The target was a HEPN domain-containing protein from Streptomyces: MTDIVDSDELLRRILRARDWAARQEQSWREHGKDLQRADPDDELTAQVYGCAFQAVRNVLDEIIEPGSHGV

The starting antibody Fv, numbered sequentially along each chain, was: VH: QVQLQQSGAELVKPGASVKLSCTPSGFSYLSGLIQWVKQRPEQGLEWIGRIYRLPGITKYDPKFQGKATITADTSSNTAYLQLSSLTSEDTAVYYCASYEPPDPPNRGLYYWGQGTTVTVSS VL: DIEMTQSPSSLGVSVGEKVTMSCKSSQNLVSIRSGKNYLAWYQQKPGQSPKLLIYWASDRYSGVPDRFTGTGSGTDFTLTISSVKAEDLAVYYCQQYYTYPYTFGAGTKLELK

Here is the predicted structure of the unmutated complex.
């Protein structure tokens, strides 16, 4: 069952989700840079998760401000 | 709420094999890393290995090469530890553990299963 | 493999005492890029699974009491309990997660005098 959510609360939820995705993207990219052991499996995994969170952030940015994906 | 539910205790004979399970709940599909840890009675902790469920790759401590096989079933979200050619030295509690998903595995193992006791009786 | 050496192996204490325990690694655990030390501390109470206390040598995990403090860098690390409570009766393990295979120390058992 879903209550109606007003537009301001929906926007707040979308913004929080976008910020969360951006933090995860950054965390995985920093982890990938920190992999000093050159393990290919760890590097591949960090790239996969970094790209996945980037894609999520890009979609949410498109919802928030269509056509404006830059920093 | 993340939980790691492990399979029940095993009583097995030397030379047999056993397959232990670990099922995360409360994870998204992005919770990809499960690690396995052995603890013999009244002993310390030994890291066995880990699996990234995505892309499905493993790493082992060389001491467990040939003894342990870590797998995962992506459809059931379950990781497995198979132990082969069991001896009395394999009698232990086996834990599965994970970092806090979907975070990278750089903040230690926060979630731990309850442990599965394997007893190898001669 | 990175060898982790903990001392003492056991330690008798009274409630309210300050306790320190040592963990030494055979190799440097610091990342040159981030400056972070890839060392964690775990607490294991009798009959329970281990619990994460400290990661990156000094960062307390959420919900861990502030009487637990991790310090050190490189190869020498210390866990301090500023005022021991009865509930702190446990074995404490350090673990490096800098390079495979990840390795634990043998543990420091904290017990009441």
């Amino acid at each position: 069952m879903t209550d109606i959510v007003d537009s301001d609360e929906l926007l707040r939820r979308i913004l929080r989700a976008r910020d969360w995705a951006a933090r995860q993207e950054q965390s995985w990219r920093e982890h990938g840079k920190d992999l000093q052991r050159a393990d290919p499996d760890d590097e591949l995994t960090a790239q996969v998760y970094g790209c996945a969170f980037q894609a999520v952030r890009n979609v949410l940015d498109e919802i928030i401000e269509p056509g404006s994906h830059g920093v | 709420q993340v939980q790691l539910q492990q399979s029940g205790a095993e009583l097995v004979k030397p030379g047999a094999s056993v397959k232990l399970s670990c099922t995360p709940s409360g994870f998204s599909y992005l919770s990809g890393l499960i690690q396995w840890v052995k603890q013999r009675p009244e002993q310390g902790l030994e890291w066995i290995g880990r699996i990234y469920r995505l892309p499905g790759i493993t790493k082992y401590d060389p001491k467990f090469q040939g003894k342990a096989t870590i797998t995962a079933d992506t459809s059931s979200n379950t990781a497995y530890l198979q132990l082969s050619s069991l001896t009395s030295e394999d009698t232990a509690v086996y834990y599965c553990a994970s970092y806090e998903p979907p975070d990278p595995p750089n903040r230690g193992l926060y979630y731990w299963g309850q442990g599965t006791t394997v007893t190898v009786s001669s | 493999d990175i060898e982790m050496t903990q001392s003492p192996s056991s330690l008798g204490v009274s409630v309210g005492e300050k306790v320190t325990m040592s963990c030494k690694s055979s190799q440097n655990l610091v990342s040159i890029r981030s400056g972070k030390n890839y060392l964690a501390w775990y607490q294991q109470k009798p009959g329970q699974s281990p619990k994460l206390l400290i990661y990156w040598a000094s960062d307390r995990y959420s919900g861990v009491p502030d009487r637990f403090t991790g310090t050190g860098s490189g190869t020498d690390f210390t866990l301090t309990i500023s005022s021991v409570k009865a509930e702190d009766l446990a074995v404490y393990y350090c673990q490096q997660y800098y390079t495979y295979p990840y390795t634990f120390g043998a543990g420091t058992k904290l017990e009441l005098k």

Nothing here was measured; all structures and effects on binding were computed predictions.

The first variant paired VH I57F with VL R33H, and the short version was a prediction of better binding. In CDR-H2, phenylalanine kept isoleucine's contact with target D41 and also reached the hydrophobic target L44. In CDR-L1, histidine traded arginine's hydrogen bond to the target K33 backbone for one to target E30, and lay against target K33 and D34. Either mutation could have supplied the gain, and both entered the new incumbent.

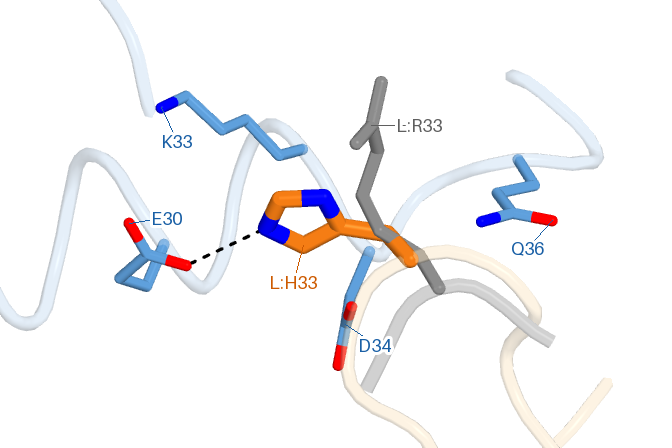
VL R33H is shown with the old side chain in gray, the new in orange, and target E30, K33, D34 and Q36 in blue. Dashes in these pictures mark polar contacts in a single prediction; some don't hold up in repeat predictions, and the text doesn't count them.

Under VH L33E with VL I32S, interaction with the target was predicted to be essentially unaffected. Neither leucine nor glutamate at VH 33 made a steady contact, and the serine only grazed target Q36, suggesting that both positions were peripheral. The incumbent stayed.

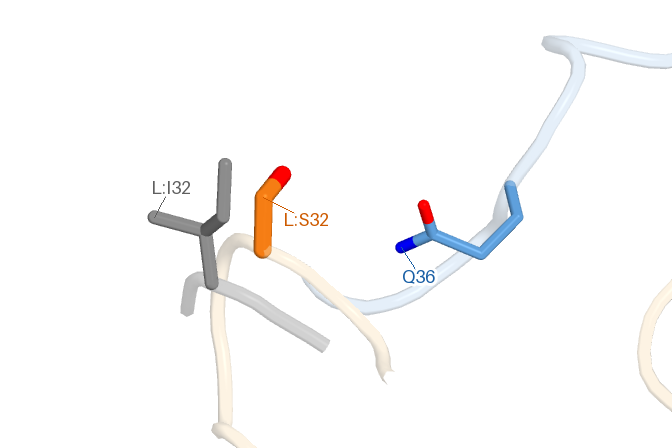
VL I32S is shown beside target Q36.

For the binder in complex with the target, VH G32Y with VH P105E was modelled as a strongly affinity-reducing change. The CDR-H1 tyrosine reached target W28, Y49 and F53, where glycine had only brushed Y49. In CDR-H3, however, glutamate lost proline's contact with target W28, and VH P102 lost its backbone hydrogen bond to that residue. A charge probably suited this aromatic surface poorly.

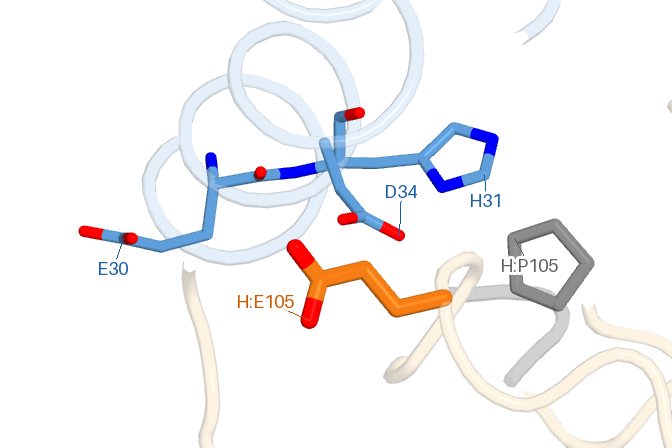
VH P105E appears with target E30, H31 and D34, the old binder overlaid on the new pose.

Were the binder to take on VH P55L and VL I32S, the expected result would be little change in binding. Neither original residue had a steady contact. The CDR-H2 leucine skimmed target T45 and V48, and the serine hydrogen-bonded to target Q36, perhaps merely replacing bonds to water. Neither was kept.

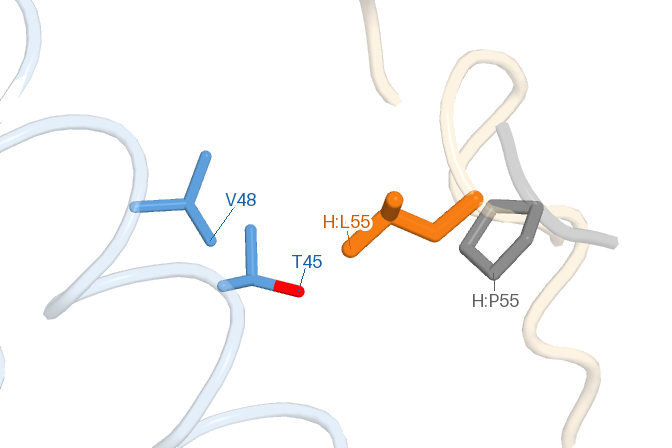
VH P55L is shown near target T45 and V48.

It seemed from the predictions that VH P102V, VH P105R and VL S31N together bound far less strongly than the incumbent. VH P102 had rested against target W20 and F53, whereas valine only brushed target Q24 and S27. Arginine kept target H31 but lost W28, while asparagine moved serine's hydrogen bond to the backbone of target D34. Losing the fit between proline rings and aromatic side chains was a plausible cause.

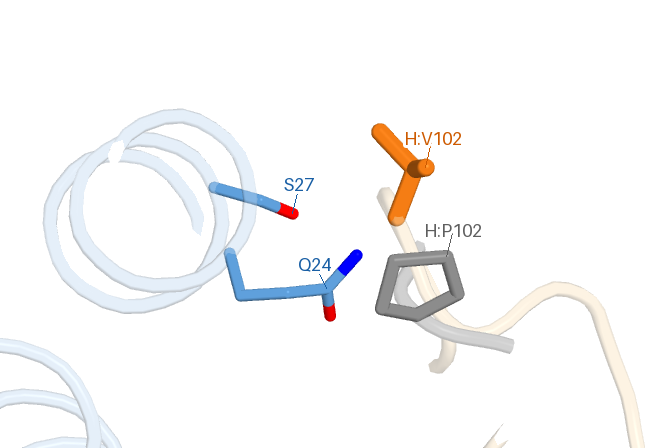
VH P102V appears with target Q24 and S27, the old binder overlaid on the new pose.

The short version for VH P104L with the reversion VL H33R was much worse predicted binding. Proline had nestled against target S27, W28 and H31; leucine met only S27 and E30. Arginine bonded to the target L35 backbone instead of E30. VH P102 also lost target W28 and F53, suggesting that CDR-H3 had been unseated.

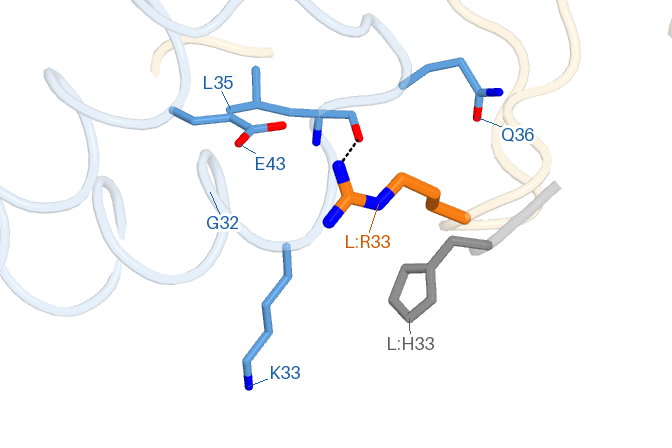
VL H33R appears with target K33, L35 and Q36, the old binder overlaid on the new pose.

Under VH G32Y, VH P102D and VH P105E, the modelled interaction was heavily disfavoured. Tyrosine again reached target W28 and Y49, but aspartate retained none of proline's aromatic contacts, glutamate found no steady partner, and the pose shifted. Carboxylates are costly to strip of water, which may have kept the loop off this patch.

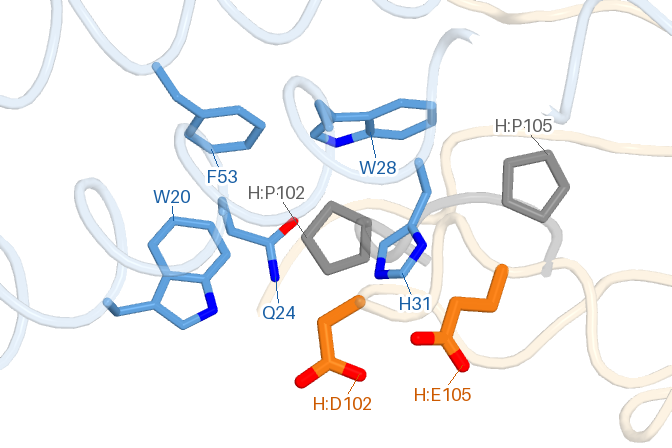
VH P102D and VH P105E are shown with target W20, Q24, W28, H31 and F53.

In the complex, VH F57M with VL S31D was computed to reduce affinity sharply. Methionine held target D41 but lost L44. Aspartate replaced serine's hydrogen bond to target D34 with a nearby like charge, and VL S34 lost its bonds to that residue too. Repulsion probably contributed, although its share was not isolated.

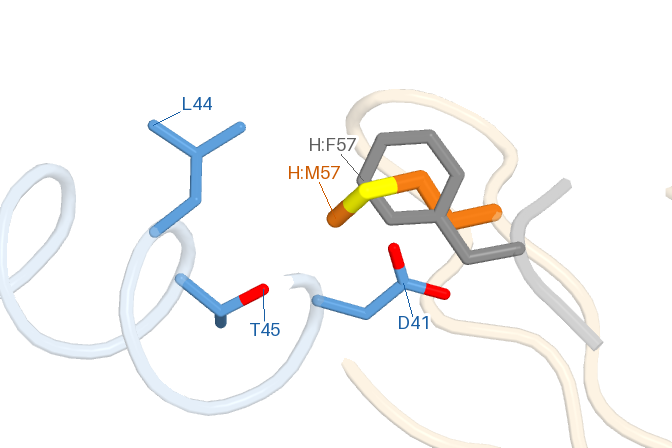
VH F57M is shown with target D41, L44 and T45.

Giving the binder VH Y29I and VH Y52L resulted in about the same predicted binding. Isoleucine gave up tyrosine's contact with target W20. Leucine stayed against target D41 and T45 but lost both packing and a hydrogen bond to D42. The contacts did not explain why these losses were tolerated, and the incumbent remained.

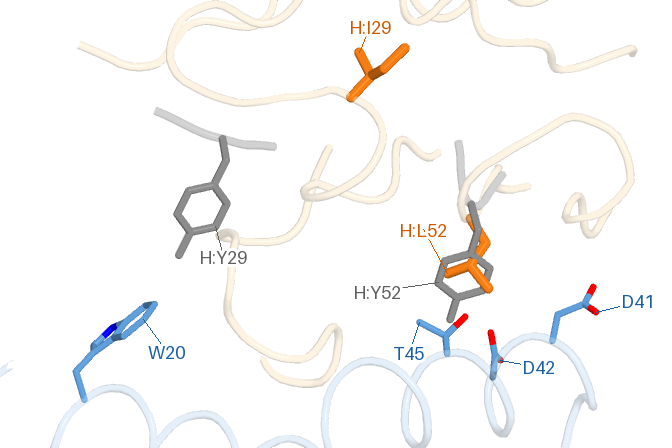
VH Y52L and VH Y29I are shown with target W20, D41, D42 and T45.

The CDR-L1 variant carrying VL S31G, VL H33F and VL Y38F seemed, as modelled, to bind less strongly than the incumbent. Positions 31 and 38 lost their hydrogen bonds to target D34, and position 33 its bond to target E30. Both phenylalanines still touched the target, and VL F33 added a backbone bond to target D34, but this apparently could not replace three polar groups.

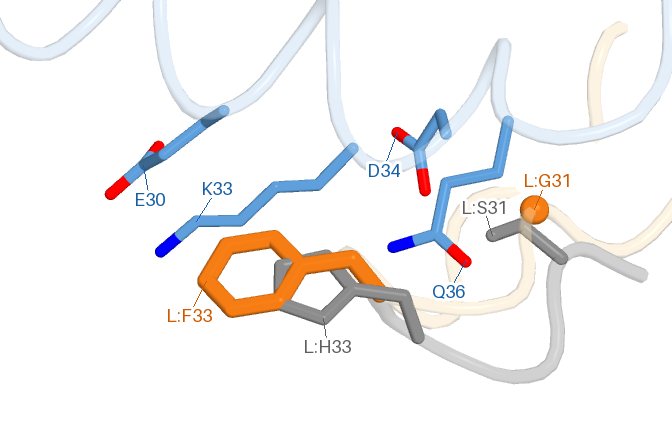
VL H33F and VL S31G are shown with target E30, K33, D34 and Q36.

For VH P105Y with VL H33D, the prediction in brief was far worse binding. Tyrosine only grazed target S27 and H31, where proline had fitted against W28 and H31, so a larger ring appeared to be no substitute. Aspartate gave up histidine's bond to target E30 and brought a negative charge near target D34. The pose shifted, and VH P102 lost target W28 and F53.

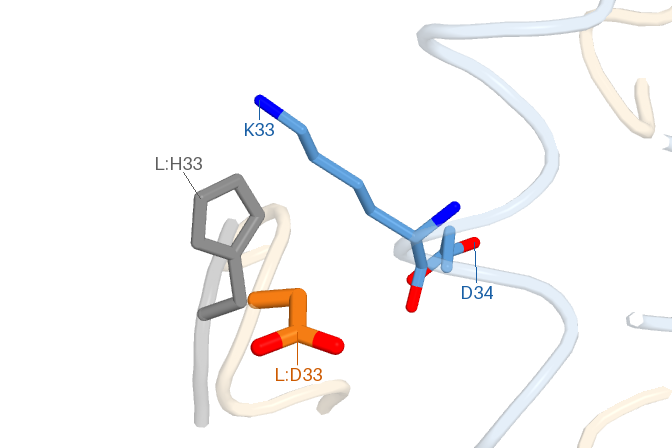
VL H33D appears with target K33 and D34, the old binder overlaid on the new pose.

Under VH P104K, VH P105I and VL Y38A, interaction was expected to be strongly disfavoured. Isoleucine preserved the contacts with target W28 and H31, but lysine lost all those of VH P104, and alanine no longer reached target D34. The pose moved, suggesting that a hydrophobic residue at VH 105 could not hold it alone.

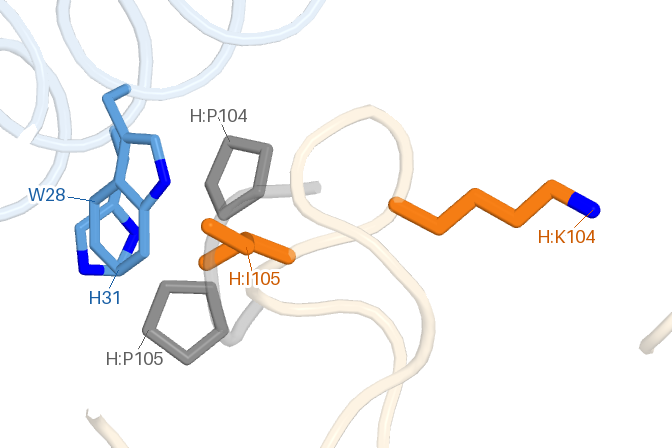
VH P105I and VH P104K appear with target W28 and H31, the old binder overlaid on the new pose.

The combination of VH Y52Q, VH K59L and VL Y38L was predicted to be a severely affinity-reducing change. The tyrosines had hydrogen-bonded to target D42 and D34, respectively, and the lysine had formed a salt bridge with target D39. All three had thus served acidic residues, but the variant could not be placed reliably, leaving its contacts unknown.

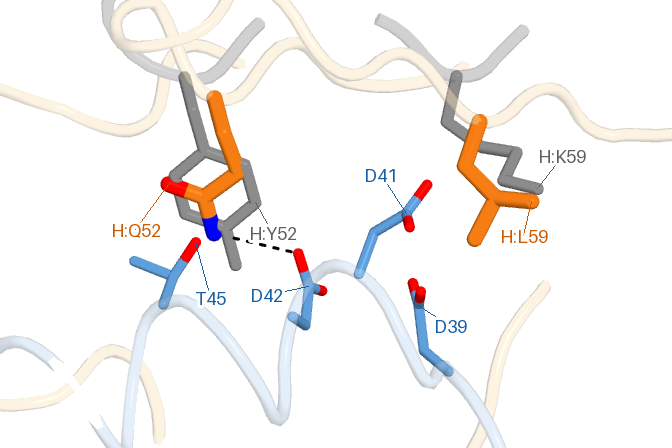
VH Y52Q and VH K59L are shown with target D39, D41, D42 and T45.

When the binder took on VH G32Y, VL Y38F and VL Y98F, the computed result was an improvement in binding. Tyrosine lay against target W28 and Y49, offering an aromatic face that glycine lacked, this time with the CDR-H3 prolines intact. VL F38 stayed against target D34 without the hydrogen bond, and VL F98 in CDR-L3 brushed target Q36, where tyrosine had no steady contact. The aromatic packing was a plausible but unisolated cause. All three mutations passed into the new incumbent.

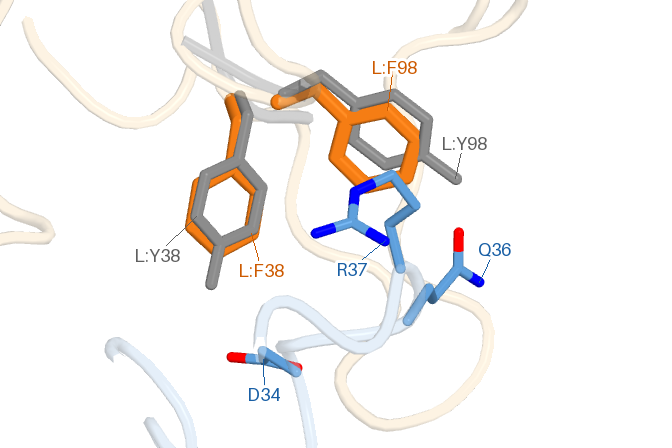
VL Y38F and VL Y98F are shown with target D34, Q36 and R37.

With VH R50H, VH P104A and VL I32P, predicted binding seemed far weaker than the incumbent's. The shorter, mostly neutral histidine lost arginine's salt bridges to target D39 and D42. Alanine lost target S27, W28 and H31, and the new proline gave up a glancing contact with target Q36. The pose shifted, perhaps because two anchors went together.

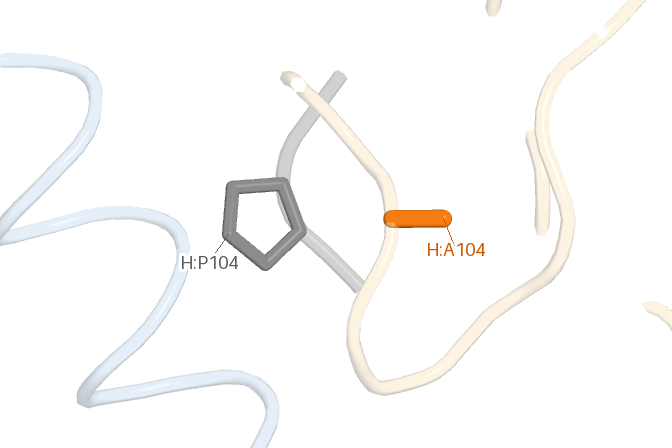
VH P104A appears with the old binder overlaid on the new pose and no target residue close enough to draw.

The short version for VH Y29P, VH T58L and VL Y100F was worse predicted binding. The VH mutations removed packing against target W20 and a light touch on D41, respectively. In CDR-L3, phenylalanine lacked the hydroxyl that had bonded to target D42 and only skimmed D39. VH Y52 also lost target D42 as the pose shifted, pointing to a loosened grip on the acidic patch.

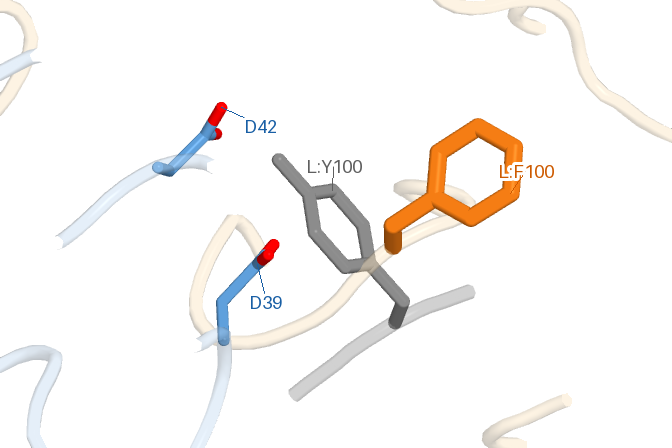
VL Y100F is shown with target D39 and D42.

Under VH F57S, VH P102V and VL F38L, the computed interaction was greatly disfavoured. Each mutation removed a ring: the first from target D41 and L44, the second from target W20 and F53, and the third from target D34. Lost packing was a reasonable guess, but no dependable pose emerged.

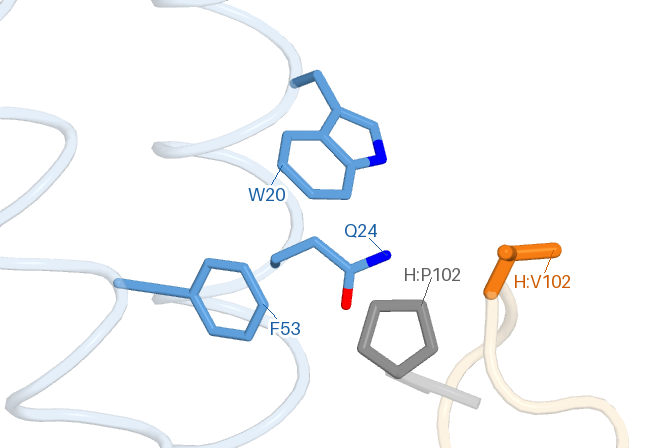
VH P102V appears with target W20, Q24 and F53, the variant overlaid on the earlier design's pose.

For the bound Fv, VH P102R with VH N106A was modelled as a large reduction in affinity. Arginine still touched target W20 and made backbone hydrogen bonds with W20 and Q24, but lost target F53 and the bond to W28. Alanine, like asparagine, merely brushed target H31. CDR-H2 also lost contacts with target D39 and D42, suggesting that the disturbance spread.

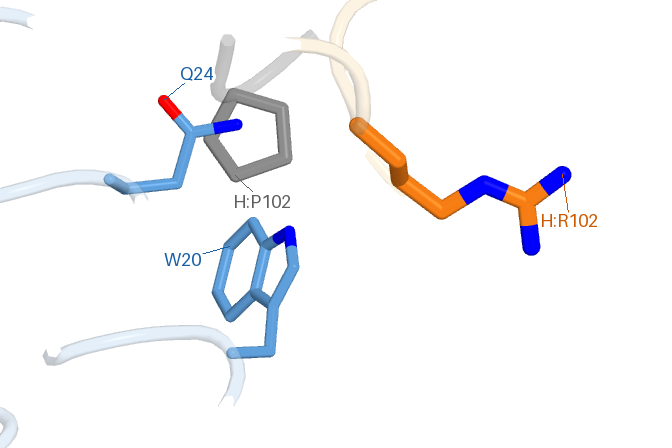
VH P102R appears with target W20 and Q24, the old binder overlaid on the new pose.

The best design carried VH G32Y, VH I57F, VL R33H, VL Y38F and VL Y98F. It was predicted to bind far better than the start, with moderate confidence in its interface: VH: QVQLQQSGAELVKPGASVKLSCTPSGFSYLSYLIQWVKQRPEQGLEWIGRIYRLPGFTKYDPKFQGKATITADTSSNTAYLQLSSLTSEDTAVYYCASYEPPDPPNRGLYYWGQGTTVTVSS VL: DIEMTQSPSSLGVSVGEKVTMSCKSSQNLVSIHSGKNFLAWYQQKPGQSPKLLIYWASDRYSGVPDRFTGTGSGTDFTLTISSVKAEDLAVYYCQQYFTYPYTFGAGTKLELK

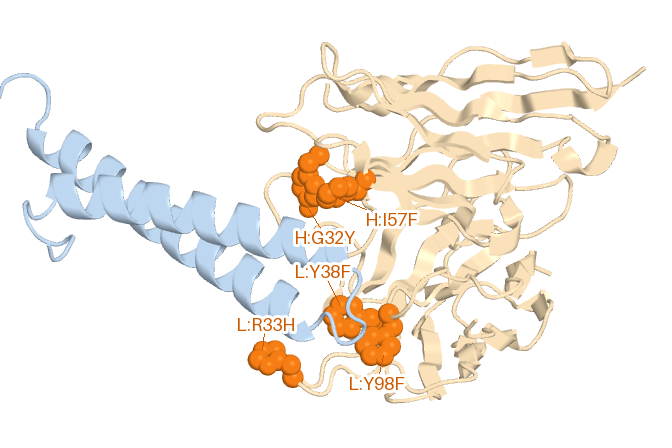
The final complex shows the target in pale blue, the binder in pale orange and the mutated side chains as orange spheres.

Overall, the predictions favoured rings against the target's W20, W28, H31, Y49 and F53: prolines at VH 102, 104 and 105, supported by tyrosine at VH 32. Target D39 and D42 were best served by positive VH R50 and VH K59 and the hydroxyl of VL Y100, with VH F57 covering target L44 nearby; VH Y52 also bonded there, although leucine was tolerated. Around target E30 and D34, the favoured set was small polar VL S31 and VL S34, histidine at VL 33 and an aromatic ring at VL 38. With the caveat that mutations always came in groups, the predictions argued against placing acids beside target D34, stripping several polar partners at once, or replacing any of those three CDR-H3 prolines.